The target is a DUF2059 domain-containing protein from Methylobacterium.

Target sequence: MMQQIGIKEPDKAQVLVQEVVMPTLTAHYDELLDIQARGFATVLNKDELQAIAAFYATPAGKRLAAAQPQLAQIQLAGMQQWMQSVMPEMQGKLTKAIQAHGWSPNGQAKPR

Starting minibinder: SPPILRPRFSYLPSLAPVIAYLREERREARERGDERLERRVRRMEDDLNDDLVRFLRRAGASDAEIAAGQSGLNRALAAA

Backbone model:
Amino acid sequence: MMQQIGIKEPDKAQVLVQEVVMPTLTAHYDELLDIQARGFATVLNKDELQAIAAFYATPAGKRLAAAQPQLAQIQLAGMQQWMQSVMPEMQGKLTKAIQAHGWSPNGQAKPR
Amino acid sequence: SPPILRPRFSYLPSLAPVIAYLREERREARERGDERLERRVRRMEDDLNDDLVRFLRRAGASDAEIAAGQSGLNRALAAA
């Protein structure tokens, strides 16, 4: 039975993102920052936090912070390309390993 | 359409250790009654706010989105 699917049209989905999703997340940014700040304070001591804060106060640190969205997208695309380049070798090795264990992914038992 | 909020979520982790540091320094300044340290912390908080505004404007944020971002950052800085 076909499940009711919400708005799939790109222009209508974009409106809902701008009108609902983004304002809701923005209204709760302080909660996200609080969670992350508490995490850093749990793991790092004051001197380590001071060194990080000092780095982000430099021109290079400010530039790195502002670049994080762009870097995240570059790194995601690079990971996707890397995975695609590895996948044929991985699939071939998985097939051989399954055969060596006598497993049958297509329901046919391996002789012996 | 302005994709400002998606880049903002990648930007936020860069702020977390700075916020953690400023929270510790503010606590220490209040415990010691150290007004000079408290003013230094406030200057660092103002600098962080300026960085956020600059980032949001370059990303095409509206004035309303910038004000919401500043309010969120200020609430996070004020949290104990």
């Amino acid at each position: 039975m076909m499940q009711q699917i919400g708005i799939k049209e790109p222009d209508k989905a974009q409106v809902l993102v701008q009108e609902v999703v983004m304002p809701t997340l923005t209204a709760h940014y302080d909660e996200l920052l609080d969670i992350q700040a508490r995490g850093f304070a749990t793991v790092l001591n004051k001197d380590e936090l001071q060194a990080i804060a000092a780095f982000y106060a430099t021109p290079a640190g400010k530039r790195l912070a502002a670049a994080q969205p762009q870097l995240a997208q570059i790194q995601l695309a690079g990971m996707q390309q890397w995975m695609q380049s590895v996948m044929p070798e991985m699939q071939g090795k998985l097939t051989k390993a399954i055969q060596a264990h006598g497993w049958s992914p297509n329901g046919q038992a391996k002789p012996r | 359409s302005p994709p400002i909020l998606r880049p903002r979520f990648s930007y936020l982790p860069s702020l977390a250790p700075v916020i953690a540091y400023l929270r510790e320094e503010r606590r220490e300044a209040r415990e010691r009654g150290d007004e000079r340290l408290e003013r230094r912390v406030r200057r660092m908080e103002d600098d962080l706010n300026d960085d956020l505004v600059r980032f949001l404007r370059r990303a095409g944020a509206s004035d309303a989105e910038i004000a919401a971002g500043q309010s969120g950052l200020n609430r996070a800085l004020a949290a104990a």

Nothing here is measured in a lab: every structure and outcome is a computed prediction.

The first candidate makes the helix 1 swaps L12→N, S14→E and E28→D. All told, it is predicted to bind far more weakly than the starting design, with no reliable placement on the target. Originally, L12 packs against target Y29, L32 and L33, S14 meets target Y56 and A65, and E28 pairs with target K46. Polar asparagine may suit that greasy patch poorly, but the swaps cannot be separated.

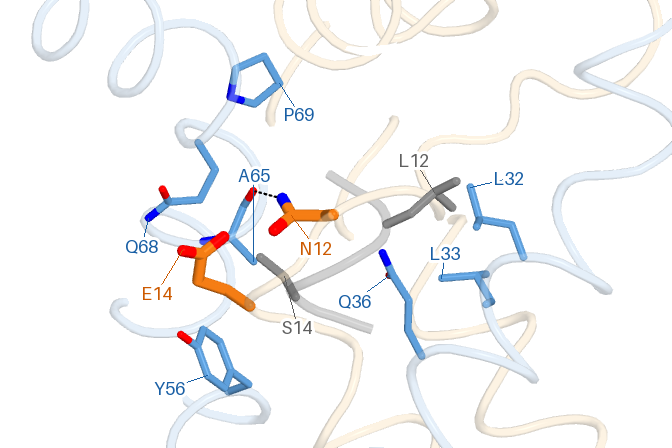
L12→N and S14→E near target L32, L33, Y56 and A65, with old side chains gray, new ones orange and target residues blue. Each close-up shows one of several predicted models, with close polar atoms joined by dashes; a bond that most other predictions lack is treated as absent in the text.

P17→S, in helix 1, sharply reduces predicted engagement. The proline rests on target F40 and I52, and the variant has no dependable pose. Serine probably cannot replace the ring's nonpolar surface.

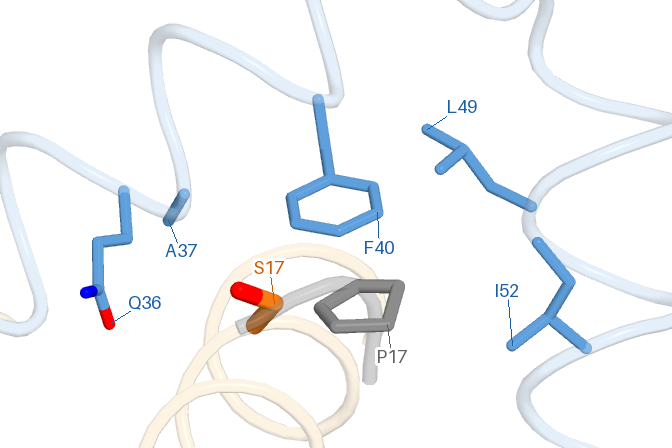
P17→S, laid onto the earlier design's pose, near target F40 and I52.

With A16→V next door, predicted binding deteriorates badly, and no convincing complex emerges. Alanine fits against target Q36 and F40, where a branched side chain may simply lack room.

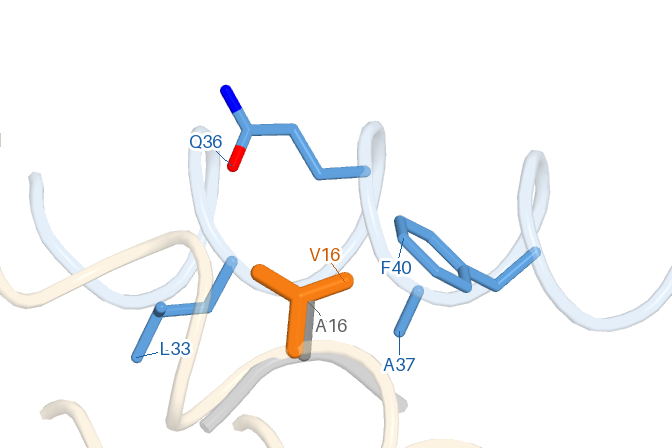
A16→V near target Q36 and F40.

Versus the parent sequence, still the starting design, the R75→M candidate is probably a much weaker binder. The helix 3 arginine forms a salt bridge with target D30. Methionine offers length without charge and yields no trustworthy pose, suggesting that the pairing matters.

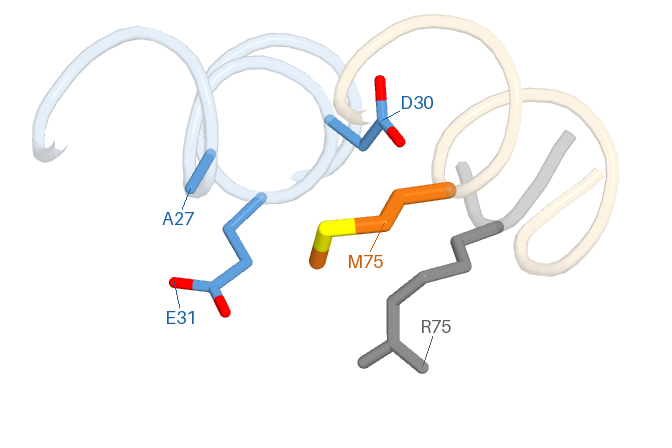
R75→M near target A27, D30 and E31.

The G72→I candidate, also in helix 3, is predicted to bind more strongly. Glycine only grazes target D30, whereas isoleucine packs against both Y29 and D30, plausibly filling a gap. Helix 1 adjusts too: P13 gains target Y29 and L33, S14 trades target Y56 and A65 for Q68, and I19 leaves target L33. This becomes the parent sequence.

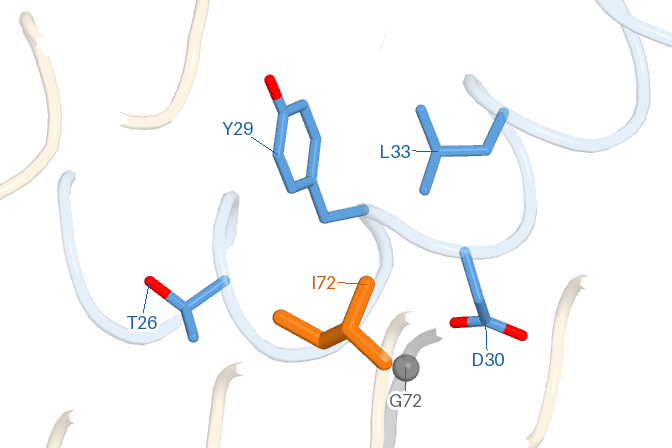
G72→I near target T26, Y29, D30 and L33.

The effect of E24→V on predicted engagement is negligible. In helix 1, valine settles against target K46, which glutamate only brushes, while binder S10 loses target P69. The parent sequence stays.

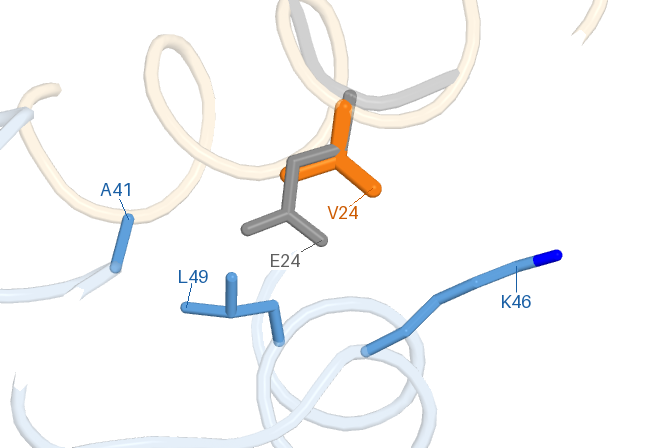
E24→V near target A41, K46 and L49.

With S10→I, P13→G and E24→V together in helix 1, predicted binding improves. Isoleucine covers target Q68 and P69, where serine meets only P69. Glycine largely gives up proline's contacts with target Y29, L33 and Q36, and valine again meets target K46. Near the binder's N-terminus, P3 gains target V21 and I4 gains target L25 and Y29. Since E24→V alone is neutral, added nonpolar surface at 10 or a relaxed backbone at 13 may be responsible, though neither is isolated. All three swaps are carried forward.

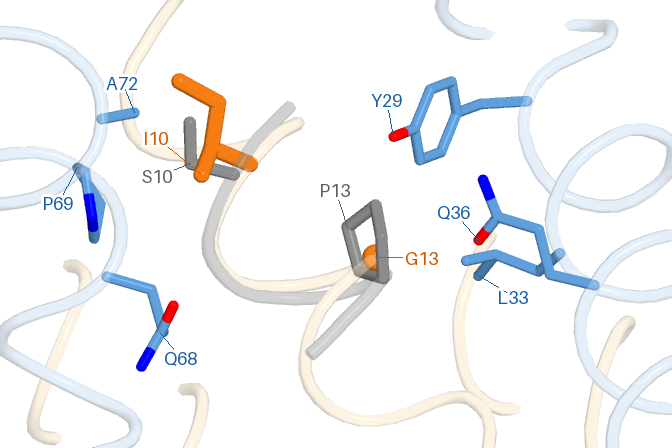
S10→I and P13→G near target Y29, L33, Q36, Q68 and P69.

Versus this new parent sequence, the candidate with I4→V, D51→G and R75→Q is probably the weaker binder. The shorter valine in the N-terminal loop loses target L25 and Y29, and glycine in helix 2 removes the salt bridge to target K62. Glutamine still touches target D30 but lacks arginine's charge pairing and its hydrogen bonds to the target backbone at T26 and A27. Any of these losses could contribute.

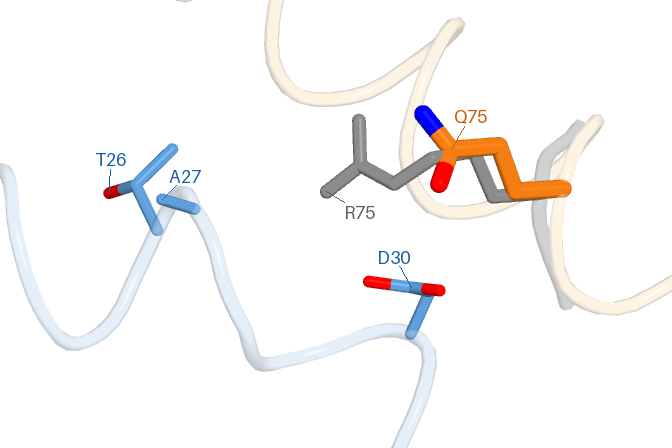
R75→Q near target T26, A27 and D30.

All told, the R23→L, E25→L and F55→I candidate is predicted to bind far more weakly. The helix 1 leucines forfeit salt bridges to target D34 and K46 and hardly reach the surface. In helix 2, isoleucine keeps target A66 but loses P69. Removing R23's possible repulsion with target R38 apparently does not compensate.

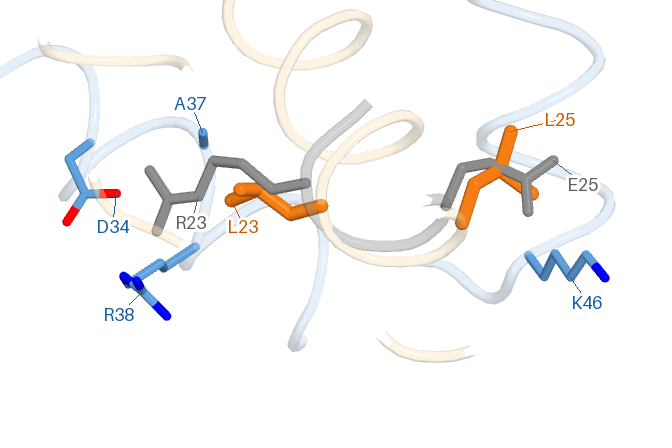
R23→L and E25→L near target D34, R38 and K46.

The helix 1 swaps F9→R, L12→I and S14→A reduce predicted engagement. F9 spreads across target M22, L25, T26 and Y29. Arginine keeps Y29 and hydrogen-bonds to T26 and the M22 backbone, but gives up the rest of that packing. Isoleucine retains leucine's partners, while position 14 loses a backbone hydrogen bond to target Y56. Binder I4 also disengages. The new polar bonds seem not to repay the combined losses.

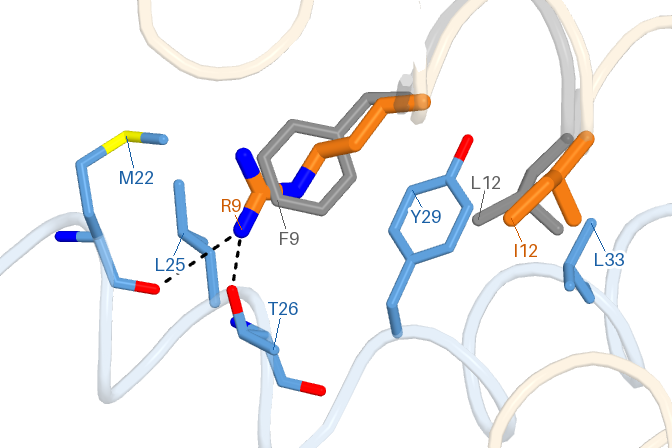
F9→R and L12→I near target M22, L25, T26, Y29 and L33.

With P2→V, predicted binding holds steady. Neither residue at this loop position makes lasting contact with the target, and although binder I4 loses target L25, the overall effect is negligible. The swap is not kept.

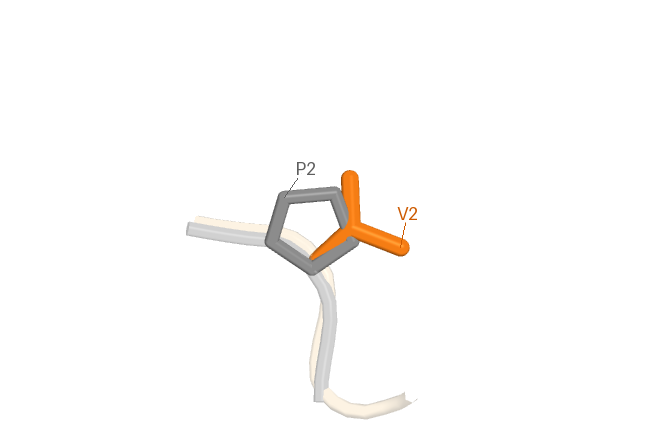
P2→V, with no target residue close enough to be drawn.

The candidate combining F9→Q, D51→Y and I72→T is probably a weaker binder than the parent sequence. Glutamine keeps only target Y29 of phenylalanine's four partners. Tyrosine touches target K62 without a salt bridge, and threonine loses target T26. Each swap sheds nonpolar contact or charge pairing, so the cost may be shared.

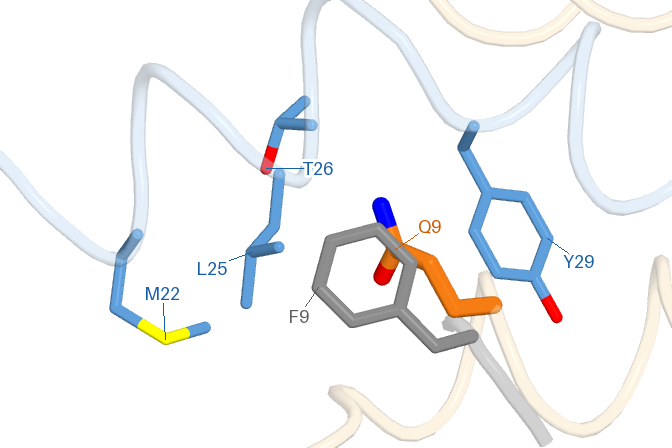
F9→Q near target M22, L25, T26 and Y29.

The M44→R candidate is predicted to bind about as well as the parent sequence. Methionine in helix 2 has no steady target partner, whereas arginine reaches target A57 and hydrogen-bonds to the A53 backbone. Binder E25 meanwhile loses its packing on target K46. The new contacts bring no evident gain, and the swap is dropped.

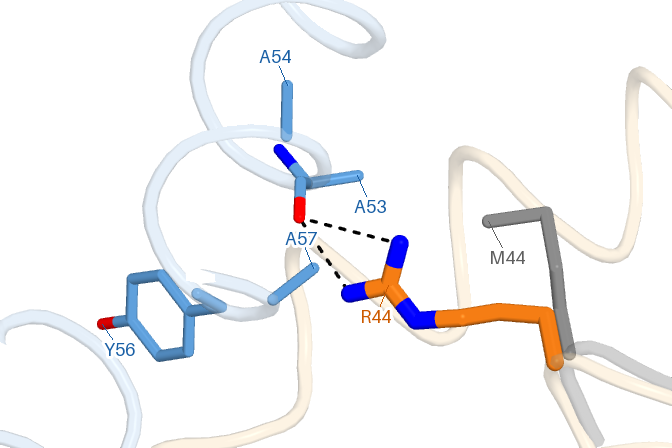
M44→R near target A53, Y56 and A57.

P7→T, L15→I and D51→E together lower predicted engagement. In helix 1, threonine keeps target P69 and isoleucine gains target Y56, while glutamate in helix 2 preserves the bridge to target K62. These local contacts do not explain the decline. Binder P3 and I4 lose target V21, L25 and Y29, perhaps because replacing proline alters the N-terminal path.

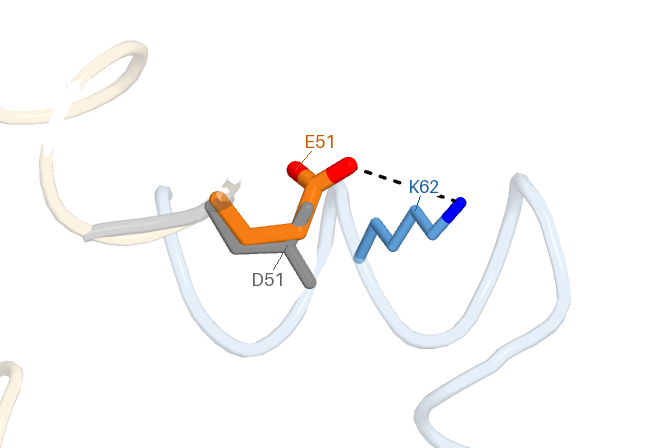
D51→E beside target K62.

With R6→Y, R75→M and A76→M, predicted binding deteriorates steeply. The pose shifts, and although the loop tyrosine adds target L25 to arginine's M22 contact, neither helix 3 methionine holds the target. R75's bonds and A76's packing on target L33 vanish, along with the P3 and I4 contacts. The earlier result for R75→M alone makes that swap a likely contributor.

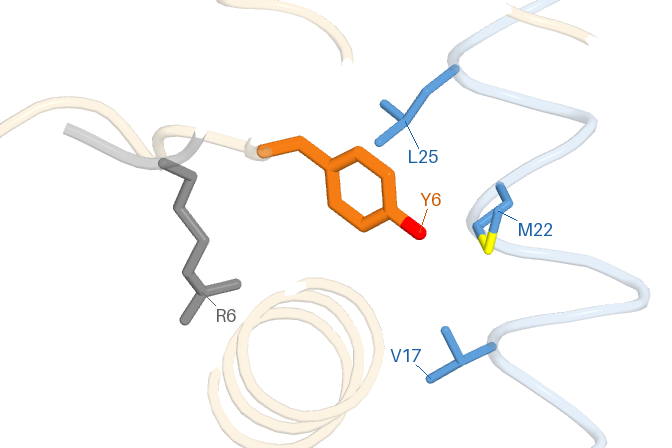
R6→Y near target V17, M22 and L25, with the old binder laid onto the new pose.

Versus the parent sequence, the F55→L, I72→G and R75→Y candidate is probably a much weaker binder. Leucine loses target P69, glycine gives up the packing on target T26, Y29 and D30, and tyrosine touches D30 without arginine's salt bridge or hydrogen bonds. Binder P3 and I4 detach again. Undoing the helpful swap at 72 plausibly compounds the other losses.

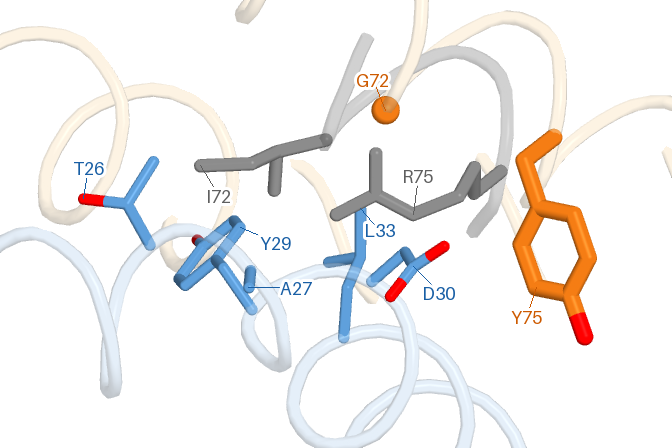
R75→Y and I72→G near target T26, A27, Y29, D30 and L33.

The best design overall carries S10→I, P13→G, E24→V and G72→I. It is predicted to bind far better than the start, with a confidently modelled interface.

Final sequence: SPPILRPRFIYLGSLAPVIAYLRVERREARERGDERLERRVRRMEDDLNDDLVRFLRRAGASDAEIAAGQSILNRALAAA

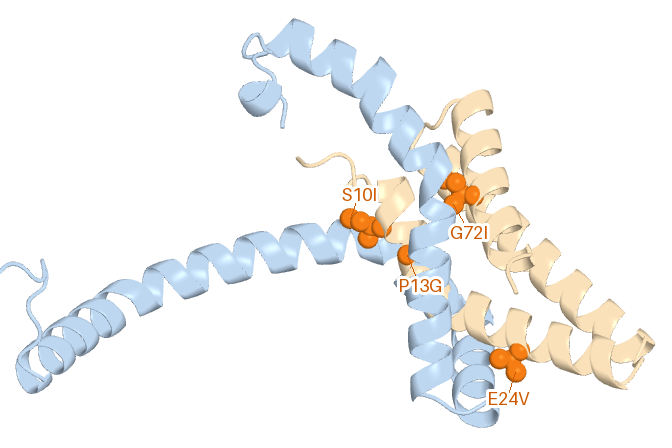
The whole final complex, with the target pale blue, the binder pale orange and side chains that differ from the start as orange spheres.

The predictions favor close nonpolar packing along helix 1, supported by helix 3 and several salt bridges. Single swaps give the clearest guidance: small alanine at binder position 16 and proline at 17 against target F40, isoleucine at 72 against target Y29 and D30, and arginine at 75 pairing with target D30. Valine at 16, serine at 17 and methionine at 75 are the clearest things to avoid.

Combined swaps suggest, less firmly, keeping binder I4, F9 and L12 on the target patch around L25, Y29 and L33, with I10 and F55 against target P69 and glycine at 13. They also favor retaining the charges of binder R23, E25 and D51 opposite target D34, K46 and K62. The swaps tried singly at binder positions 2, 24 and 44 make little predicted difference, so extra peripheral contacts appear less valuable than preserving the existing packing and charge pairs.